# Design review: a minibinder for SpoIIAA-like from Pontibacter

Target sequence: MNHYKDNYCHISYLPDTNQIYLKWHLPPCESKLIHCYEKGFEMAIKNQAVSWVTDNSIGFQPDLSMQRALAQLAASRMKYTSLKRFARVTPMDVFQELLTHKILNQINDLTVTTIEYEVFHNSKDAQVWCAQLNLLSVN

Starting binder: DPEAFLRGLTPEQRAELQRFLRQALPHLQRLAARTGDPEVVEAVAAIEDYLRDPRSPSNKGFLLRAYKILQN

The predicted pose of the binder on its target:
Amino acid sequence: MNHYKDNYCHISYLPDTNQIYLKWHLPPCESKLIHCYEKGFEMAIKNQAVSWVTDNSIGFQPDLSMQRALAQLAASRMKYTSLKRFARVTPMDVFQELLTHKILNQINDLTVTTIEYEVFHNSKDAQVWCAQLNLLSVN
Amino acid sequence: DPEAFLRGLTPEQRAELQRFLRQALPHLQRLAARTGDPEVVEAVAAIEDYLRDPRSPSNKGFLLRAYKILQN
């Protein structure tokens, strides 16, 4: 499976950069959030993706229940992935950046696997940063 | 009132806020370096100031909003 699409999100595996790209088009409820991330993790595991970009340029803010559920899902799935870098695209909003760090800290507290992560204000920069793994892995 | 709010934090809440900001700081510093975005630069300065002297932060409004992110 290299694609998943519904009214809320589109998830693609990008083989040229070995990357999962998830774009939110509409703010999800909790059950839809978890469903979409489950599809993304299934795709990441199957394809041994090394990077993941979540494009939240629409700027939805998950509530506390969604944050907890996402962190628990990620913690339970991360060890089965090959992921090394995660990037989140957010609007130009420092507090959205802080939210990303909150969620990633919760995941890191629940796992033995450490993932390198950064926040970007556009998807091109996020994808370029993730693709640098391929340049580093040449050796 | 940011000042009254910060005074009302329990020791555990204060430690949680400090840990959160300490972990976020290097990411914001790199973002500031990449973009030069004035809002990000100001956020970095506010965090550095708070972590240097938590009893006398210069930007209490930023800290209140950061704490609301941490709680929400």

All structures and effects on binding here are computed rather than measured, reflecting how a structure prediction model judges the interface.

## His27 to Gln

Glutamine in place of the binder's His27 is predicted to be very damaging. The histidine, on helix 2, rests against target His101 and Tyr117 and hydrogen bonds to the Tyr117 backbone. The variant cannot be placed reliably, suggesting that a flexible amide is a poor substitute for the flat ring.

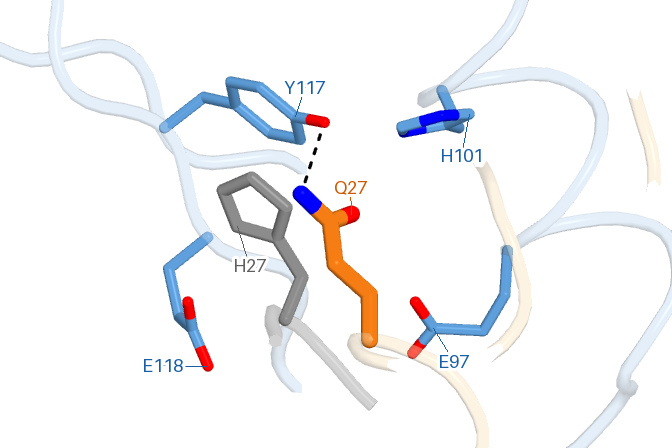
Glutamine (new, orange) in place of His27 (old, gray), with target Glu97, His101, Tyr117 and Glu118 in blue. These views use one predicted model apiece and draw its polar contacts as dashes; the text follows the consensus of the predictions, so the two can differ.

## Ala66 to Arg

With arginine in place of Ala66, predicted affinity is far lower. This helix 4 alanine only grazes target Phe95 and Leu98. The variant's binding mode is uncertain, perhaps because a long, charged side chain fits badly beside that hydrophobic patch.

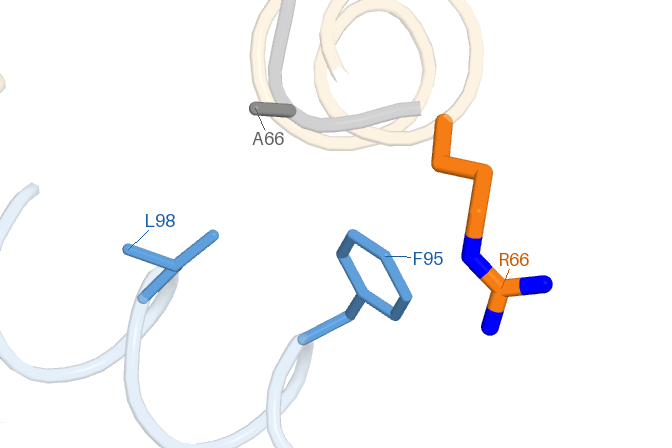
Arginine in place of Ala66, overlaid on the parent's pose, with target Phe95 and Leu98.

## His27 to Glu, Arg30 to His

Glutamate in place of His27, with histidine in place of Arg30, greatly underperforms in silico. The edits remove the His27 ring and Arg30's salt bridge to target Glu118, and no dependable complex emerges. Repulsion between Glu27 and target Glu118 is plausible, but neither edit is isolated.

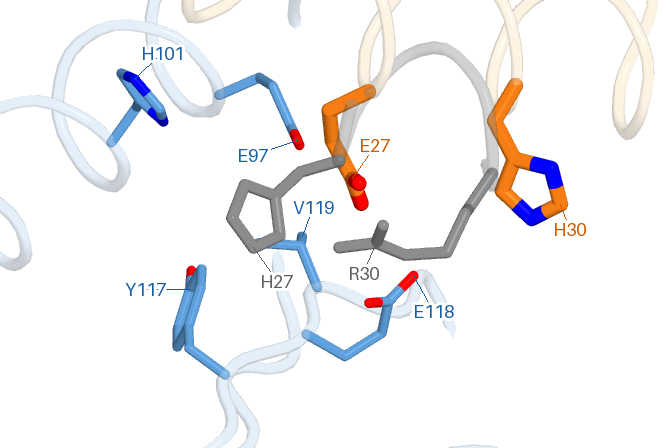
Glutamate and histidine in place of His27 and Arg30, near target His101, Tyr117 and Glu118.

## Gln23 to Arg

The variant with arginine in place of Gln23 is predicted to bind more tightly. On helix 2, glutamine hydrogen bonds to target Asn105. Arginine lies along that residue and reaches target Asp109, forming a salt bridge that probably explains the gain. This variant becomes the parent sequence.

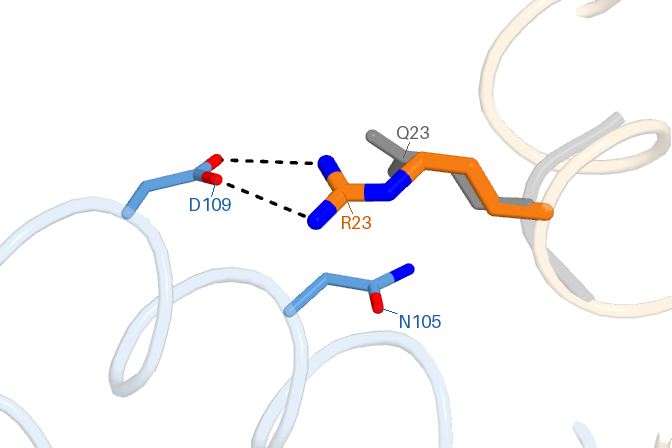
Arginine in place of Gln23, with target Asn105 and Asp109.

## Leu28 to Phe, Phe62 to Ile

Phenylalanine in place of Leu28, with isoleucine in place of Phe62, is far inferior by the score. In the parent, Leu28 skims target Val94, Glu97, Leu98 and His101, while Phe62 on helix 4 covers target Phe95 and Leu98. The variant has no convincing placement, which could reflect crowding at 28, lost aromatic surface at 62, or both.

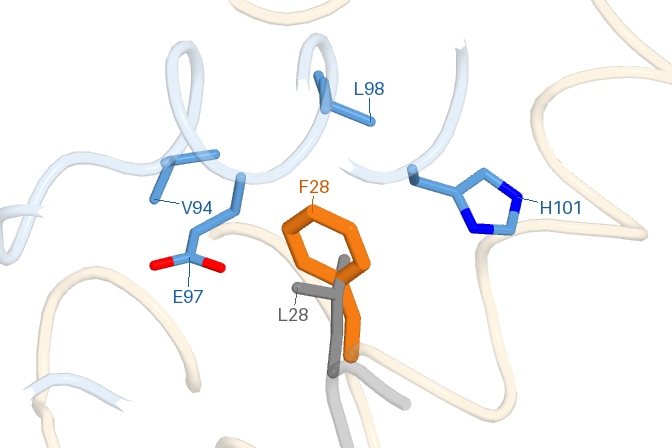
Phenylalanine in place of Leu28, with target Val94, Glu97, Leu98 and His101.

## Ile69 to Val

Valine in place of Ile69 is predicted to be tolerated, with no clear gain. The shorter helix 4 side chain still meets target Phe95, Leu98 and Leu99, and its backbone still bonds to target Lys102. Binder Leu31 loses contact with target His121. The parent sequence stays.

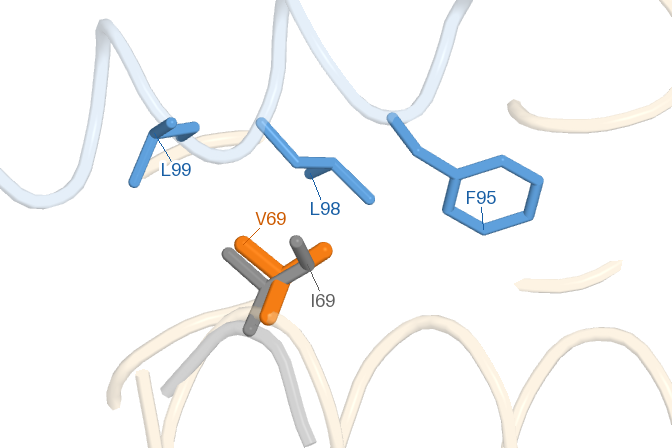
Valine in place of Ile69, with target Phe95, Leu98 and Leu99.

## Gln71 to Lys

Lysine in place of Gln71 leaves predicted affinity about level and is not kept. Both residues merely brush target Lys102 from the end of helix 4, and lysine also grazes target Leu64, so the position appears peripheral.

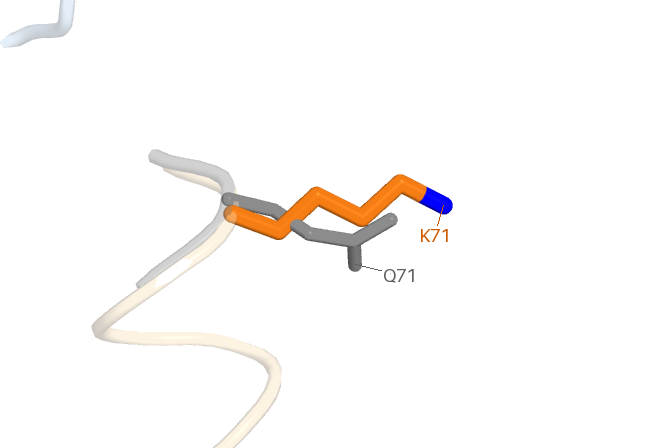
Lysine in place of Gln71, with no target residue near enough to draw.

## Leu17 to His

Histidine in place of Leu17 sharply lowers predicted affinity. This helix 2 leucine has no lasting contact with the target, so contacts do not explain why the modelled complex becomes unreliable. A polar ring may disturb the binder's own fold.

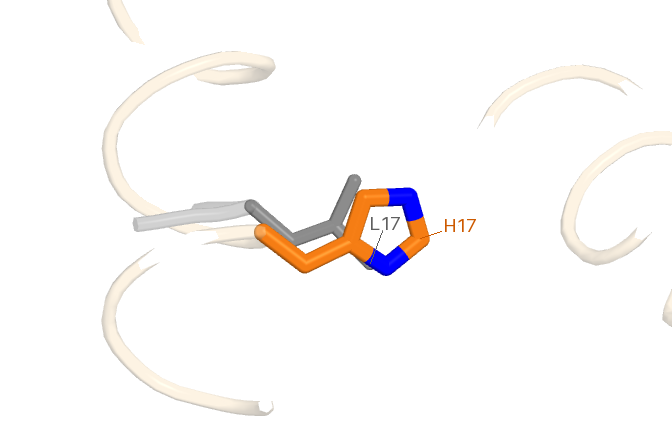
Histidine in place of Leu17, with no target residue in drawing range.

## Asp37 to Ser

Serine in place of Asp37 performs on a par with the parent sequence in silico and is not adopted. The loop aspartate leans on target Met92 and His121, whereas serine scarcely reaches His121, implying that these contacts contribute little.

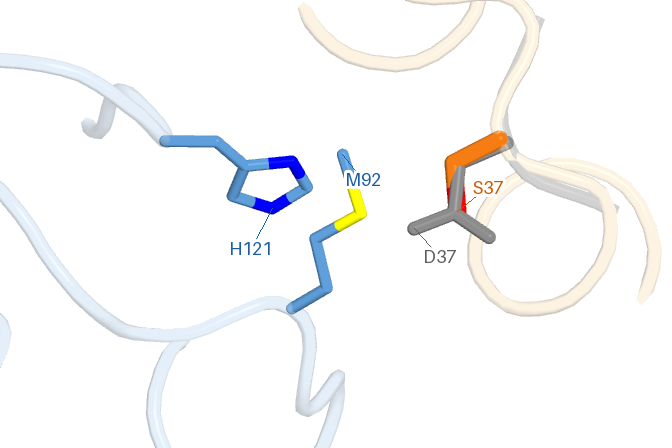
Serine in place of Asp37, with target Met92 and His121.

## Ile69 to Gln

With glutamine in place of Ile69, the design is predicted to bind more weakly. Glutamine hydrogen bonds to the backbone of target Phe95 and still touches Leu99, but gives up the Leu98 contact and the bond to Lys102. Binder Phe62 also loses target Leu98. A polar bond seems poor compensation for hydrophobic packing here.

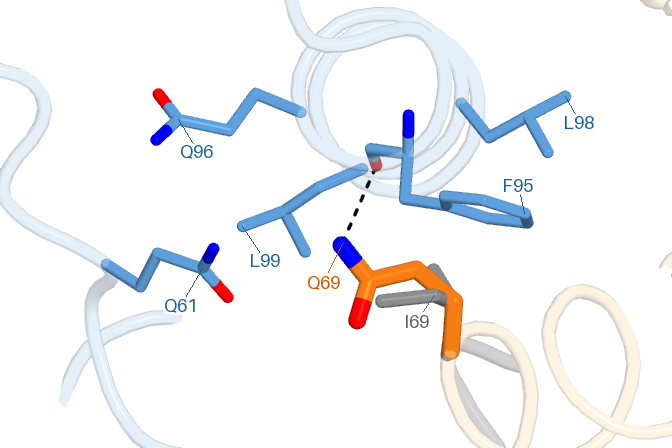
Glutamine in place of Ile69, near target Phe95, Leu98 and Leu99.

## Ala24 to Leu, Leu28 to Arg

Leucine in place of Ala24, with arginine in place of Leu28, outperforms the parent sequence in silico. On helix 2, alanine touches only target His101, while leucine also reaches Leu98. Arg28 turns a glancing contact into a salt bridge with target Glu97. Both changes suit their surroundings, though this comparison cannot divide the credit.

Elsewhere, binder Phe20 gains target His101, Phe62 gains target Val94, and Arg34 pairs with target Glu118. Binder His27 loses its bond to the backbone of target Tyr117, and Leu31 and Ala43 part from target Glu97 and Val94, respectively. Both edits are carried forward.

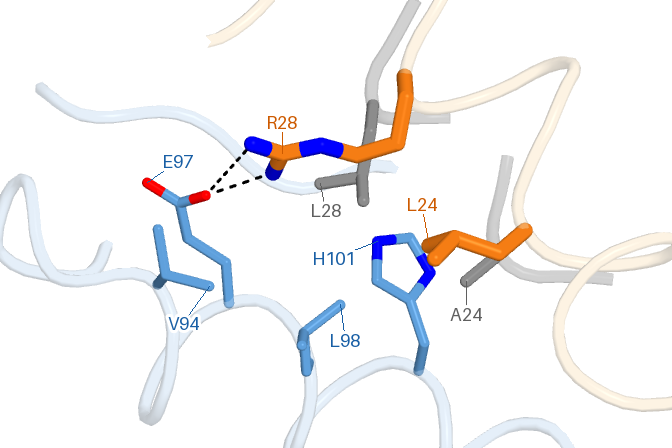
Leucine and arginine in place of Ala24 and Leu28, with target Val94, Glu97, Leu98 and His101.

## Arg30 to Asp, Leu70 to Phe

Aspartate in place of Arg30, with phenylalanine in place of Leu70, is predicted to be severely damaging. An acid replaces a salt-bridge partner of target Glu118, and a bulky ring replaces a leucine that only skims target Lys102. Repulsion is a likely factor, but the edits are confounded and the variant's placement is uncertain.

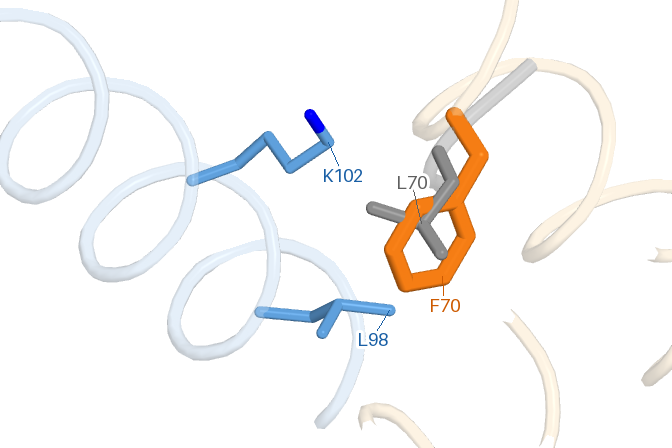
Phenylalanine in place of Leu70, with target Leu98 and Lys102.

## Arg28 to Leu

Leucine in place of Arg28 is markedly inferior by the score. The charge that pairs with target Glu97 is gone, and no trustworthy pose remains. Leu24 therefore does not deliver the earlier gain alone. Since Leu28 is acceptable alongside Ala24, the two leucines may also crowd each other.

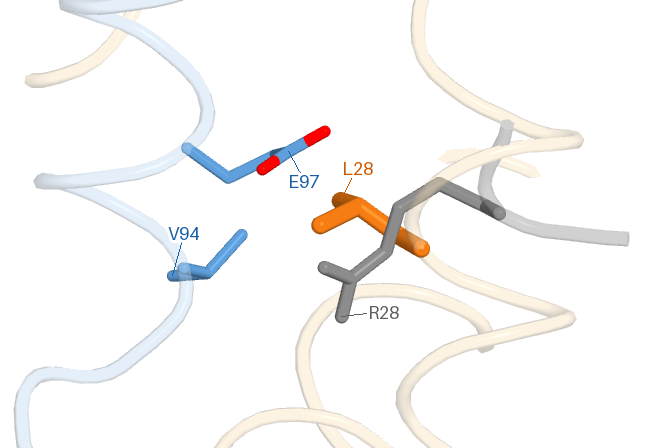
Leucine in place of Arg28, with target Val94 and Glu97.

## Ile69 to Val, alongside Leu24 and Arg28

With valine in place of Ile69 in this background, predicted affinity is higher. Valine keeps isoleucine's contacts with target Phe95, Leu98 and Lys102 and adds Leu99, although the backbones of binder residues 69 and 72 stop bonding to target Lys102. As the same edit is neutral in the earlier background, Leu24 and Arg28 may seat the binder in a way that favors a smaller side chain. Val69 joins the parent sequence.

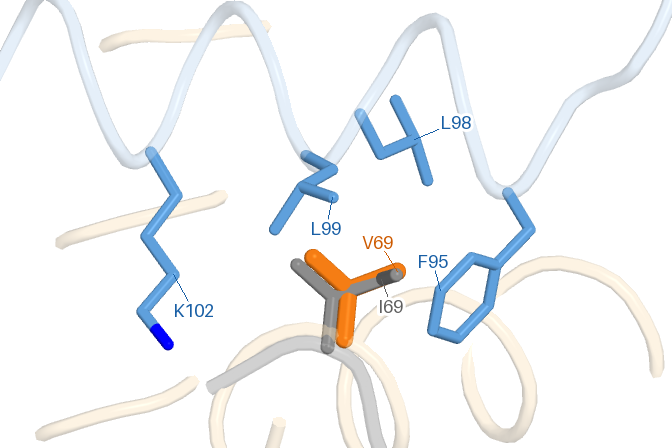
Valine in place of Ile69, with target Phe95, Leu98, Leu99 and Lys102.

## Leu31 to Ser

Serine in place of Leu31 underperforms heavily in silico. The helix 2 leucine sits against target His121, while serine makes no persistent contact. Nonpolar bulk probably supports this edge of the interface.

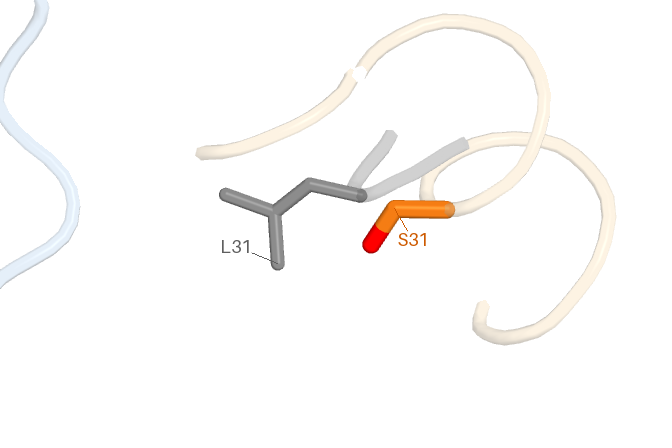
Serine in place of Leu31, with the parent overlaid on the new pose and no target residue close enough to show.

## Val41 to Ile, Lys68 to Asp

With isoleucine in place of Val41 and aspartate in place of Lys68, the design is predicted to bind much more weakly. Position 41, on helix 3, has no steady hold on the target either way. Lys68's faint contact with target Phe95 disappears, as does binder Asn72's packing on that ring. These modest changes do not fully explain the drop.

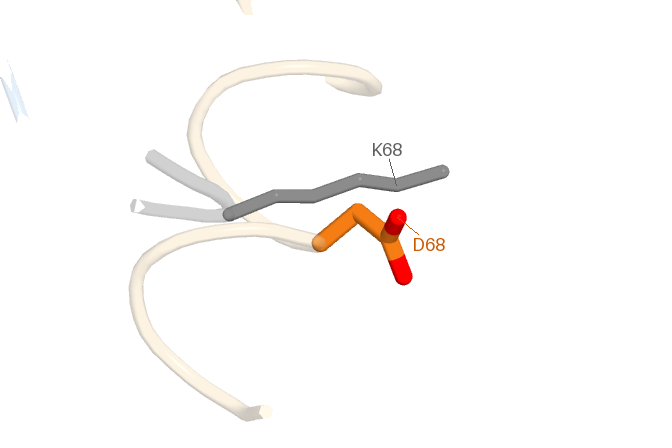
Aspartate in place of Lys68, with the parent overlaid on the new pose and no target residue in range.

## Leu24 to Ala, Leu31 to Ser

Alanine in place of Leu24, with serine in place of Leu31, gives far lower predicted affinity. The binder adopts a different pose, trading the leucines' packing against target Leu98, His101 and His121 for slight touches on Val94, Glu97 and Met92. Ser31 alone is already very costly, so alanine's share is unclear.

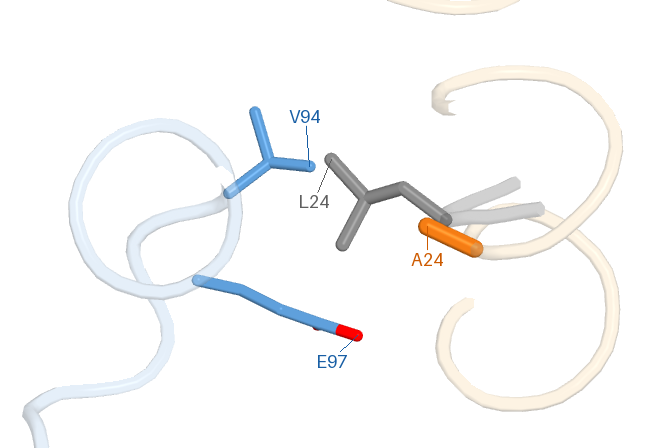
Alanine in place of Leu24, with the parent overlaid on the new pose beside target Val94 and Glu97.

## Arg65 to Trp

Tryptophan in place of Arg65 is predicted to be highly damaging. The helix 4 arginine only brushes target Val94, yet the variant cannot be positioned with confidence. The rigid ring may lack room where a flexible side chain can bend away.

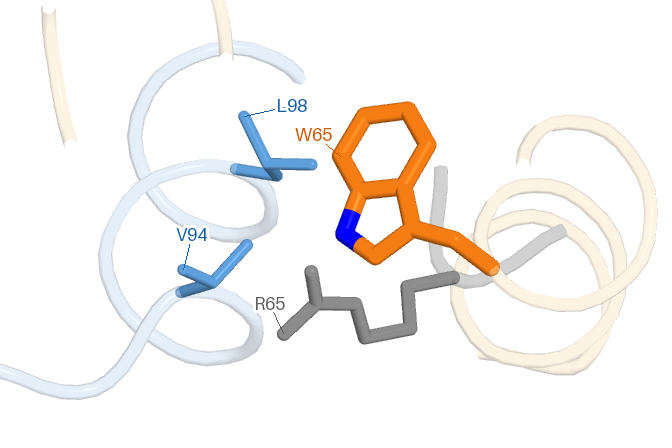
Tryptophan in place of Arg65, overlaid on the parent's pose, with target Val94 and Leu98.

## Leu31 to Ser, Asp37 to Ser

Serine in place of both Leu31 and Asp37 is inferior by the score. Position 31 again loses target His121, position 37 has no stable contact before or after, and binder His27 gains a hydrogen bond to target Tyr117. The drop is smaller than with Ser31 alone, so Ser37 may compensate indirectly. Neither edit is kept.

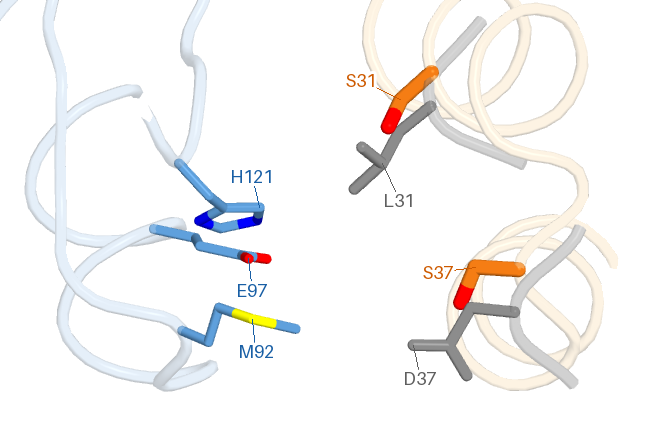
Serines in place of Leu31 and Asp37, with target Met92, Glu97 and His121.

## The resulting design

The best design carries Arg23, Leu24, Arg28 and Val69, and its predicted affinity is far higher than the starting binder's. Its interface is modelled with confidence.

Final sequence: DPEAFLRGLTPEQRAELQRFLRRLLPHRQRLAARTGDPEVVEAVAAIEDYLRDPRSPSNKGFLLRAYKVLQN

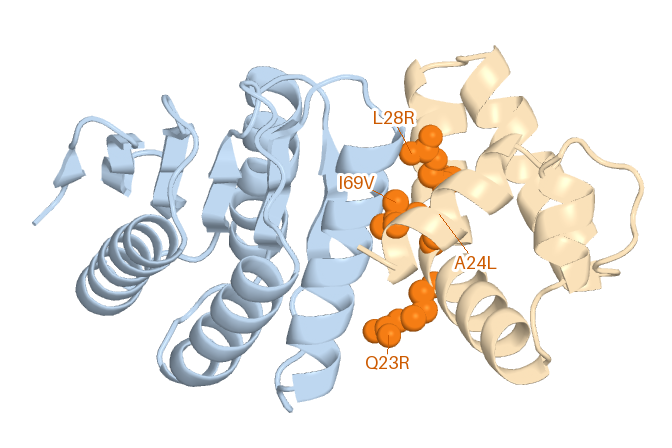
The final complex, with the target pale blue, the binder pale orange and side chains that differ from the start as orange spheres.

The predictions favor a hydrophobic center built from binder helices 2 and 4. Phe20, Leu24, Phe62 and Val69 converge on target Leu98 and between them cover its neighbors Val94, Phe95, Leu99, His101 and Lys102. Position 69 does best with a compact, branched, nonpolar side chain. Toward the target's strand, the predictions favor histidine at 27, against target His101, Tyr117 and Glu118, and leucine at 31, against target His121.

Around that center, they favor long, positive side chains facing the target's acids: Arg23 for Asp109, Arg28 for Glu97, and Arg30 and Arg34 for Glu118. Leu24 is best kept together with Arg28. Support for Phe20 and Arg34 comes from contacts alone, and Arg30 and Phe62 are changed only in paired edits.

Binder positions 37 and 71 appear to allow some freedom. The predictions argue against bulky replacements at 65 and 66, polar ones at 17, 31 and 69, loss of the ring at 27 and, more tentatively, acidic residues facing target Glu118.